The site on this target, a DUF222 domain-containing protein from Actinomycetota, posed a mixed chemical problem. Its largely helical surface set leucines, alanines, glycines and a tryptophan among many arginines and lysines, so a binder had to cover greasy ground while accommodating positive charge. All structures and binding outcomes here came from computation, and none was measured.

Target sequence: MLLAIYLNDHLAGATVGRELSRRAAATNRDTTYGSFLDDLARDVQEDRESLLAIMRALDVRVDRLKVAGGWGAEKLGRLKLNGRLRGYSPLSRVVELEALALGVRGKLAMWRSLEMLEPQRPQLADARLSDLAARAERQLTGLEEQRLRAVAEAFG

Starting minibinder, 92 residues: MFSSSEESEIFFILGLLAVQSLIVKAVEEFVDNNGEDFDVDSVLSSISSVFTSLGIDDDVIEEFLDDFEDFLEELLEEEEEEEAREEEEENR

Backbone model:
């Protein structure tokens, strides 16, 4: 029961992360950030699929209301922000990279939580959790590099 | 009472909450009915009407509605994939 709540909360966050990473990649396509963000958006989608597969293996049903809530919060939050700003600014990039980093940090925490549970839950054996965690760590390293570049451009 | 600027901000926030409620309700009904007999156009029209009353530009509204339709399709595809995998596991 509690694990189902935990995983569904993370799935809602993963849905927010998918939408944010897709938007960040599209907006930054023709910039020095474009290649990194394209790769990140692909990885975030794949990691969300891995979470869904893990939930299926554990017989955890998807809470579609939480997923929809996450999707709506991201899209409507974008409308509120864009209503205050005309277009995409250097500050927008800093904020988006920070939000992505926070999301990936939460994803890493989830992978490590599942690693702790793996000895008692053989359904996790095929998930390759150590690989998912290492991948999230690389995503965080890359995000920090991009974020500091964006900081220098926005505030420098 | 509220100033005119504060009334506009409250109205905008309430409109966004109304759209959030429409999104969540529509997703529940759409997935529960497997996309059948779901009046997508009615929900899109309701969301569009709220956004118009908030002063949101038509091109922004169109983009949002396209994204929402794509989201609904992705949710349905994920459920169909899960059902197919469950059938394969039962046949093993």
């Amino acid at each position: 029961m509690l694990l189902a709540i935990y995983l569904n909360d993370h799935l809602a966050g993963a849905t927010v992360g998918r939408e944010l990473s897709r938007r960040a990649a599209a907006t930054n396509r023709d910039t020095t950030y474009g290649s990194f963000l394209d790769d990140l958006a692909r990885d975030v989608q794949e990691d969300r699929e891995s979470l869904l597969a893990i939930m299926r293996a554990l017989d955890v049903r998807v809470d579609r209301l939480k997923v929809a809530g996450g999707w709506g919060a991201e899209k409507l939050g974008r409308l509120k922000l864009n209503g205050r700003l005309r277009g995409y600014s250097p500050l927008s990039r800093v904020v988006e990279l920070e939000a992505l980093a926070l999301g990936v940090r939460g994803k890493l925490a989830m992978w490590r939580s599942l690693e702790m549970l793996e000895p008692q839950r053989p359904q996790l054996a095929d998930a390759r959790l150590s690989d998912l965690a290492a991948r999230a760590e690389r995503q965080l390293t890359g995000l920090e590099e991009q974020r500091l570049r964006a900081v220098a451009e926005a505030f420098g | 009472m509220f100033s005119s600027s504060e009334e506009s901000e409250i109205f905008f926030i309430l409109g966004l909450l109304a759209v959030q409620s429409l999104i969540v309700k529509a997703v529940e009904e759409f997935v529960d009915n497997n996309g059948e007999d779901f009046d997508v156009d009615s929900v899109l029209s309701s969301i569009s009407s709220v956004f118009t009353s908030l002063g949101i530009d038509d091109d922004v509204i169109e983009e949002f509605l396209d994204d929402f339709e794509d989201f609904l399709e992705e949710l349905l595809e994920e459920e169909e994939e899960e059902e197919a995998r469950e059938e394969e596991e039962e046949n093993r």

The binder began with helices 1 and 3 supplying most of the contacts. At each step, a script mutated the best design so far, called the reference, and only a variant that ranked higher replaced it. All mutations were in the binder.

## Step 1: Positions 64 and 78

F64->L and E78->Q, both in helix 3, were predicted to destabilize the complex. The phenylalanine had rested against target W71, K75, L76 and L79, while the smaller leucine reached only K75 and L79. Neutral glutamine gave up the glutamate's salt bridges to target R18 and R48. Either loss could have outweighed the contacts gained elsewhere.

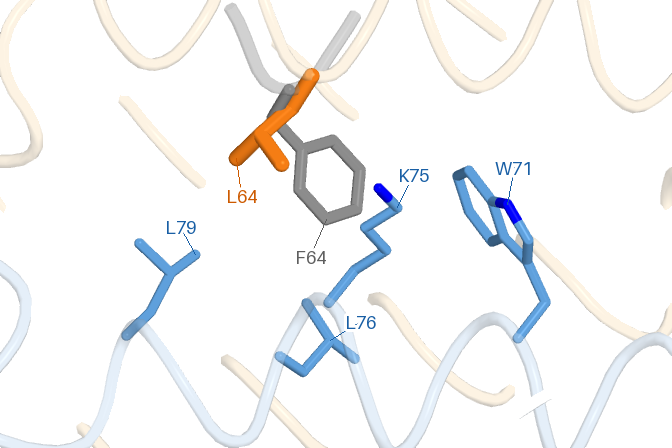
F64->L beside target W71, K75, L76 and L79, with the old side chain gray, the new one orange and target residues blue. Only one of the repeated predictions is pictured each time, with dashes for its possible hydrogen bonds; some don't hold up in repeat predictions, and the text doesn't count them.

## Step 2: Positions 68 and 92

With F68->Y and R92->N, the design ranked far lower. No reliable pose emerged, so the new contacts were unknown. Binder F68 had touched target W71, whereas the terminal R92 had no steady partner. A hydroxyl added to a greasy contact seemed the likelier culprit, though it was not tested alone.

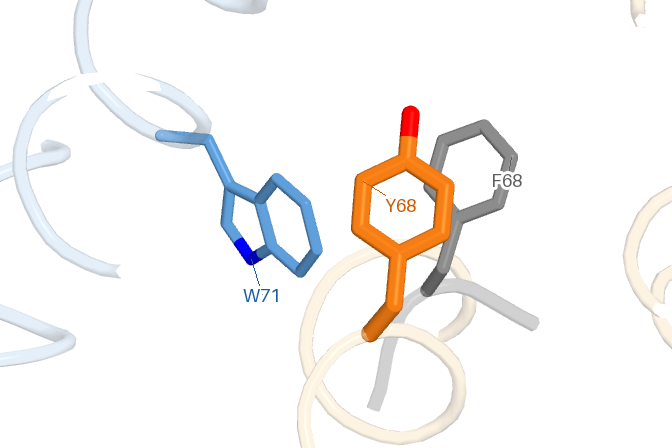
F68->Y near target W71, with the variant laid onto the earlier design's pose.

## Step 3: Positions 79 and 86

The modelled interaction got stronger with E79->H and E86->F in helix 3. Histidine surrendered a salt bridge and only grazed target R64, but the new phenylalanine lay against target R61, where the glutamate had made no steady contact. Arginine's flat tip and hydrocarbon stem can both suit a ring. Binder E82 also gained contact with target R61 and a hydrogen bond to the backbone of target V62. Both mutations entered the reference.

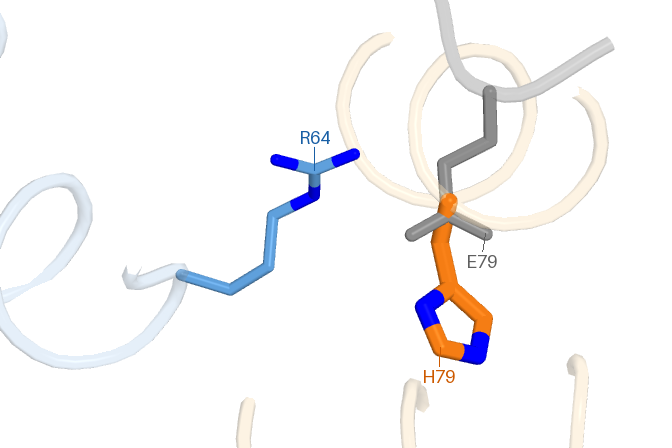
E79->H beside target R64.

## Step 4: Positions 13, 51, 82 and 86

Combining I13->V, F51->A, E82->N and F86->H gave what was expected to be a much weaker binder, with no dependable pose. Binder I13 had only brushed target K80, but F51 in helix 2 had covered target L76 and L79, which alanine could hardly match. The other mutations removed the charge pairing with target R61 and R64 and made the ring beside R61 more polar. The blame could not be divided.

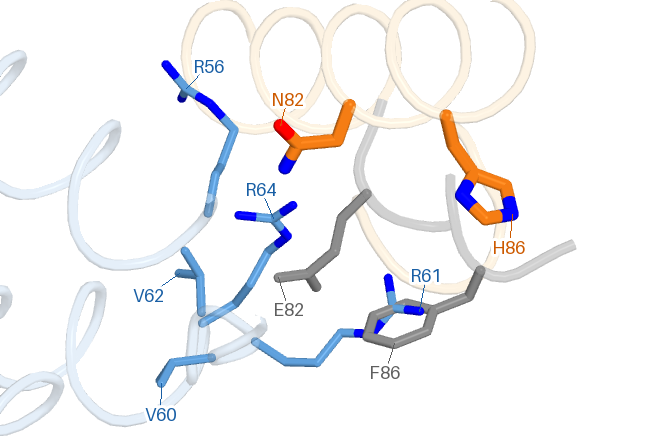
E82->N and F86->H among target R56, V60, R61, V62 and R64.

## Step 5: Positions 71 and 89

F71->P with E89->R was predicted to destabilize the complex severely. The binder could not be placed with confidence. Its F71 had sat against target V67, A68 and W71, and proline both removed that ring and risked kinking helix 3. Any relief from taking binder E89's negative charge away from target D59 was evidently insufficient.

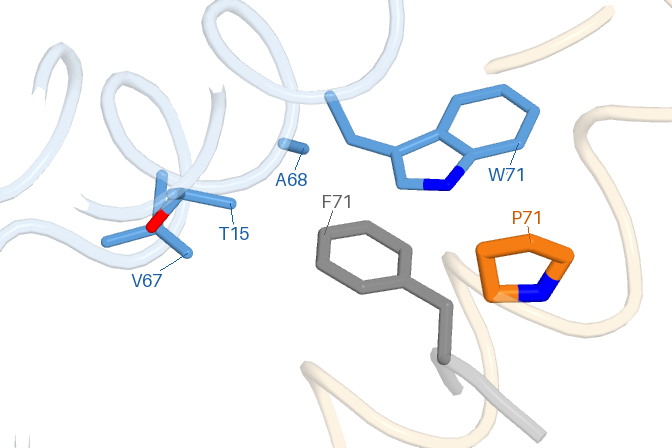
F71->P near target T15, V67, A68 and W71.

## Step 6: Positions 68 and 75

The variant carrying F68->R and L75->P ranked far below the reference. Its pose was uncertain. Arginine put a charge where a ring had met target W71. Binder L75 had only skimmed target R64 and V67, so any harm from proline probably came through the helix, whose backbone hydrogen bonding it interrupts.

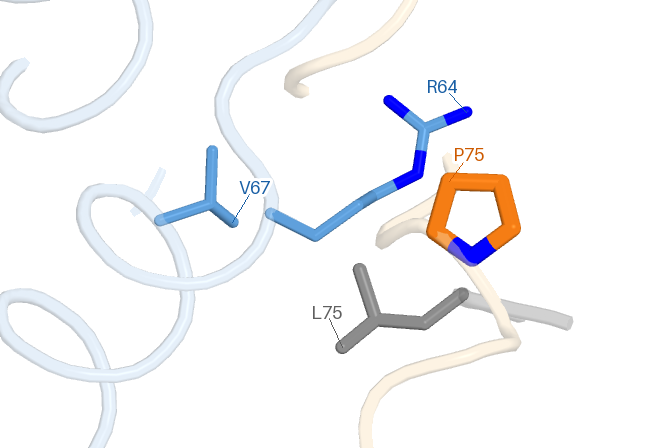
L75->P near target R64 and V67, with the variant laid onto the earlier design's pose.

## Step 7: Positions 68 and 71

Pairing F68->Y with F71->V made the modelled interaction much weaker. No trustworthy pose was found. Both phenylalanines had leaned on target W71, and valine, though hydrophobic, was probably too short to span target V67, A68 and W71. Since tyrosine had also featured in step 2's large drop, valine could not be blamed alone.

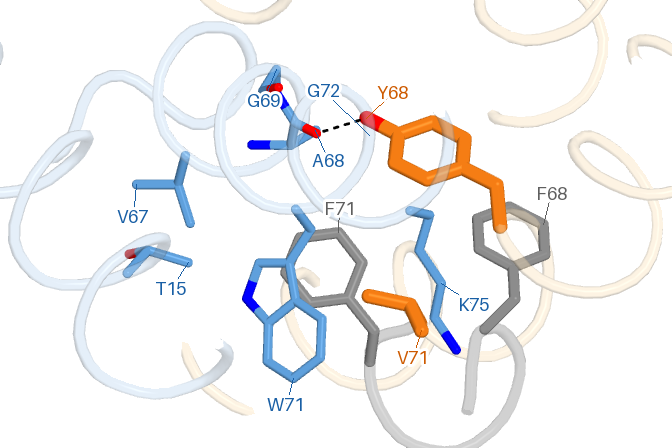
F71->V and F68->Y near target V67, A68, W71, G72 and K75.

## Step 8: Positions 23, 51, 75 and 82

I23->Y, F51->L, L75->M and E82->N together ranked much lower. The binder's placement was unresolved. A bulky tyrosine in helix 1 may have crowded the spot where isoleucine met target W71. Leucine offered target L76 and L79 less surface, and asparagine had no charge for target R61 and R64. Methionine replaced only a marginal contact.

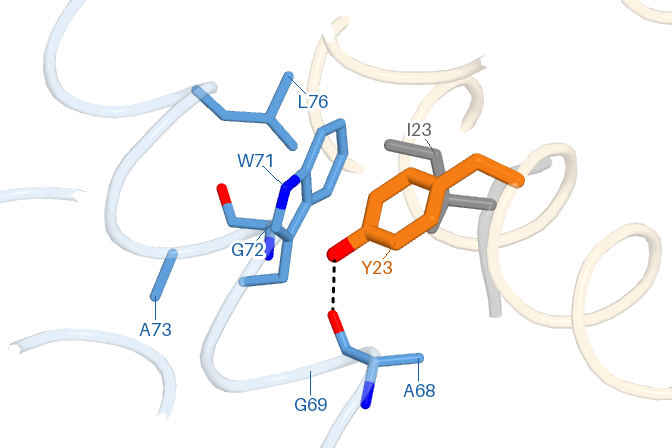
I23->Y near target A68, G69, W71, G72, A73 and L76.

## Step 9: Positions 23 and 74

A far weaker binder was expected from I23->R and E74->M. Without a credible pose, only the old contacts offered clues. Arginine brought length and charge to the hydrophobic contact with target W71, while methionine could not replace the salt bridges to target R18 and R48. Like tyrosine, arginine may have been too large at position 23.

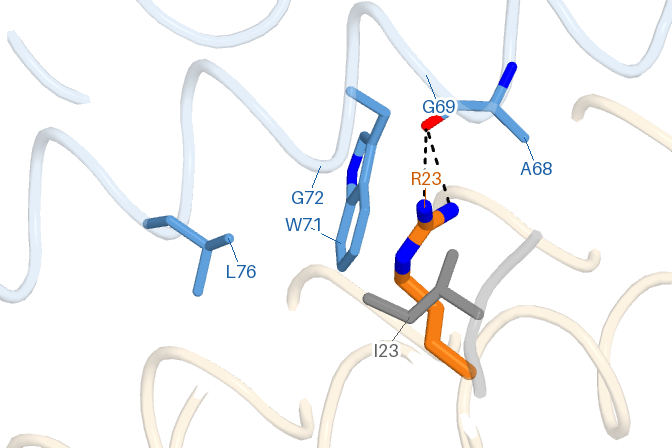
I23->R near target A68, G69, W71, G72 and L76.

## Step 10: Positions 34, 44, 60 and 67

N34->D, L44->K, V60->D and D67->E were predicted to stabilize the complex. The longer glutamate at 67 in helix 3 kept the salt bridge to target K75 and also reached target R23, a plausible source of the gain. Binder positions 34, in a loop, and 44, in helix 2, had no steady partners before or after, and position 60 lost a faint touch on target L79. None was tested separately, and all four were carried forward.

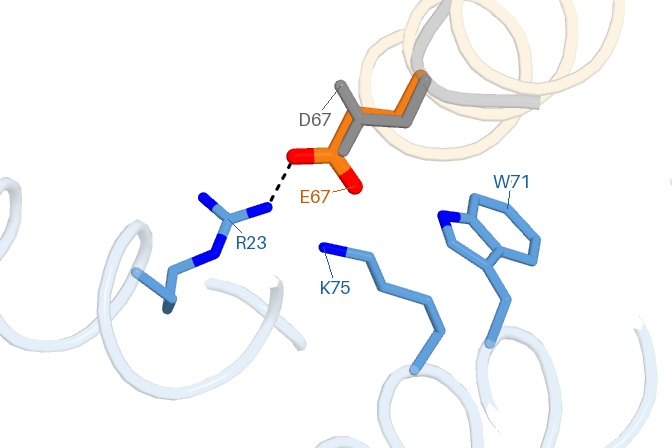
D67->E beside target R23, W71 and K75.

## Step 11: Positions 71 and 82

The modelled interaction weakened sharply with F71->L and E82->R. Leucine kept target W71 but lost V67 and A68. Arginine found a salt bridge to target D59, yet it set a positive charge beside target R61 and gave up glutamate's bonds to R61, R64 and the V62 backbone. Binder F86 also came away from R61. Reduced coverage and repulsion may both have mattered.

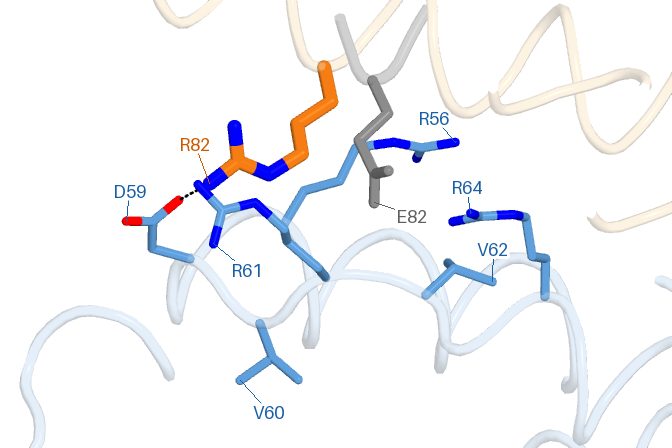
E82->R among target R56, D59, V60, R61, V62 and R64.

## Step 12: Positions 75 and 85

L75->V and R85->Y in helix 3 yielded what was expected to be a stronger binder. Tyrosine kept the contact with target R56 without the old arginine's like charge, which probably helped. Valine settled against target R64, which leucine had only grazed. That arginine also gained a salt bridge from binder D32 and a hydrogen bond from binder H79, while losing contacts with binder V27 and E78. The pair joined the reference.

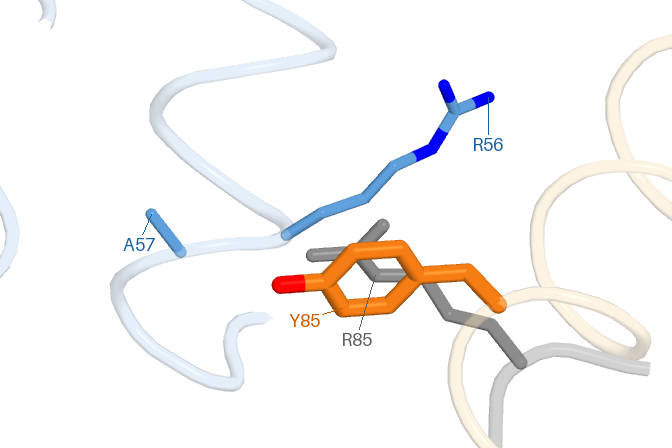
R85->Y beside target R56 and A57.

## Step 13: Positions 56 and 71

With I56->Y and F71->S, the complex was predicted to be far less stable. The loop tyrosine retained contact with target L79, hydrogen-bonded to its backbone and reached target K80. Serine, however, touched only target W71, abandoning V67 and A68 as leucine had. That shared loss pointed toward the missing ring at binder position 71.

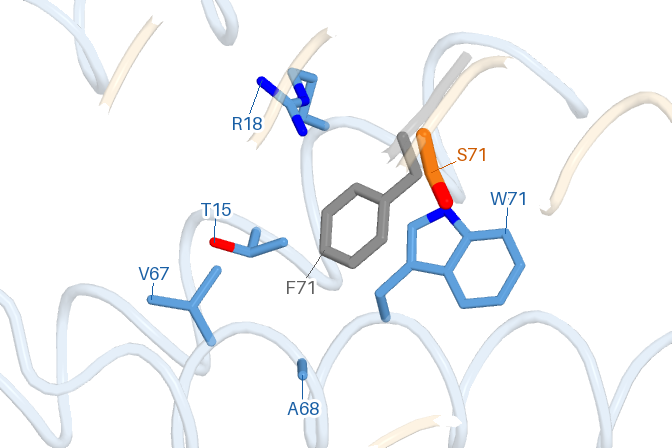
F71->S near target T15, R18, V67, A68 and W71.

## Step 14: Positions 63 and 72

E63->K and L72->R, both in helix 3, ranked lower than the reference. Lysine lost the salt bridge to target R23, and binder E67 lost its link to that arginine too. Position 72 had no steady target contact either way, so direct contacts did not reveal its role. Extra positive charge plausibly suited this basic surface poorly.

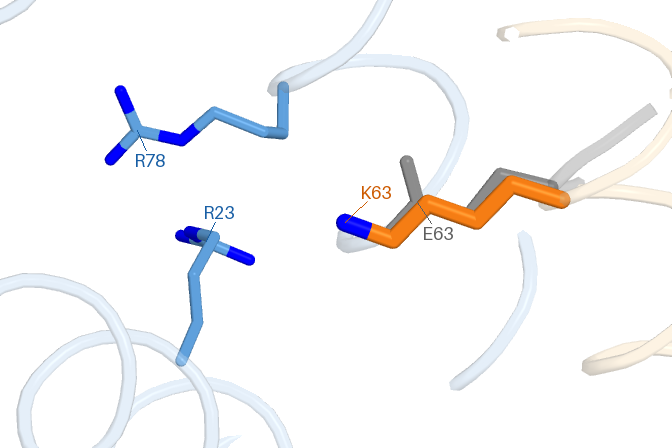
E63->K near target R23 and R78.

## Step 15: Positions 56, 78, 81 and 82

The set I56->Q, E78->G, E81->Q and E82->Q weakened the modelled interaction. Glutamines at 56 and 82 preserved the contacts with target L79, R61 and the V62 backbone. Glycine at 78, however, lost target R18, R48 and L52, and glutamine at 81 lost a salt bridge to target R56. The vanished charge pairs were a likely cause, and glycine may also have loosened helix 3.

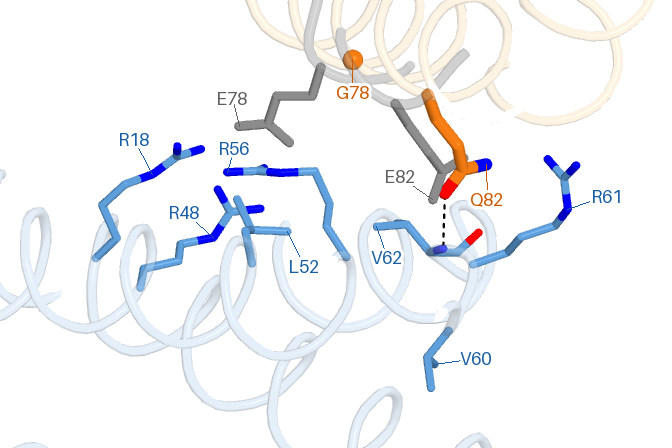
E82->Q and E78->G near target R18, R48, L52, R56, R61 and V62.

## Step 16: Positions 74 and 78

E74->K plus E78->A was expected to make a much weaker binder. Lysine traded a salt bridge with target R18 for a like charge near target R22, although it escaped glutamate's proximity to target E19. Alanine lost target R18, R48 and L52. Being friendly to helices, it suggested that lost contacts, more than flexibility, linked the results at position 78.

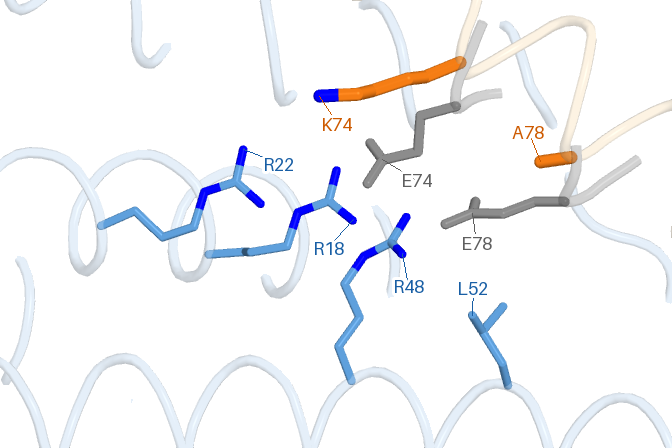
E78->A and E74->K near target R18, R22, R48 and L52.

## Step 17: Positions 28, 60, 74 and 82

The design with E28->K, D60->L, E74->Q and E82->R ranked far lower. Lysine kept target L65 but approached the positive R64. Leucine touched target L79, as the aspartate by then did, and glutamine reduced the salt bridge with target R18 to a hydrogen bond. Arginine made new contacts around target M55 and V60 but sat near the positive R56. Repulsion probably outweighed the added surface.

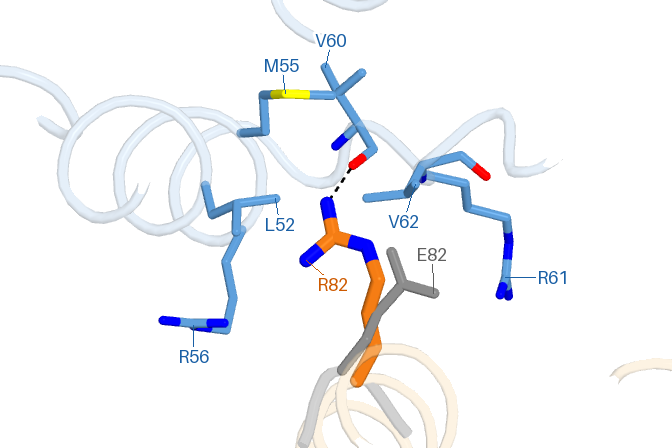
E82->R among target L52, M55, R56, V60, R61 and V62.

## What the target wanted

The best design was the reference from step 12, which carried N34->D, L44->K, V60->D, D67->E, L75->V, E79->H, R85->Y and E86->F. It ranked far above the start and had a confidently predicted interface.

Final sequence: MFSSSEESEIFFILGLLAVQSLIVKAVEEFVDNDGEDFDVDSVKSSISSVFTSLGIDDDDIEEFLDEFEDFLEEVLEEHEEEEAYFEEEENR

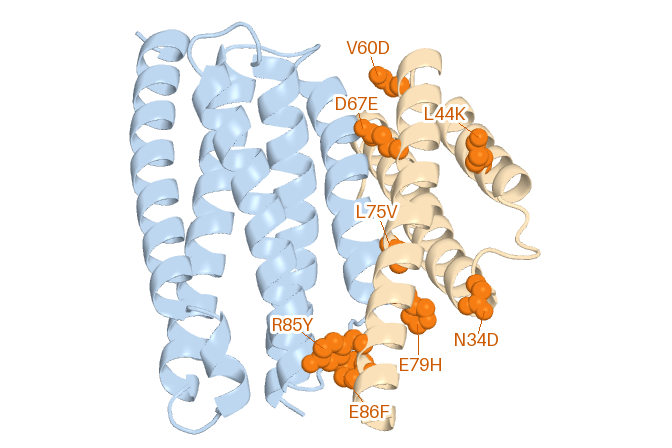
The final complex, with the target pale blue, the binder pale orange and side chains that differ from the start as orange spheres.

Mutations always came in groups, so preferences at single positions remained inferences. The predictions favored a hydrophobic center: binder I23, F64, F68 and F71 around target W71, and F51 over target L76 and L79. The case for a ring was strongest at 71, where every replacement came with a large drop.

Around that center, they favored glutamates at binder 63 and 67 for target R23 and K75, at 74 and 78 for R18 and R48, and at 81 for R56. Uncharged side chains also appeared to suit the target's arginines, with binder V75 and H79 at R64, Y85 at R56 and F86 at R61.

The predictions argued against shrinking the central phenylalanines or making them polar, enlarging position 23, putting proline in helix 3, stripping the glutamates that formed salt bridges, and pointing lysine or arginine at this already positive surface.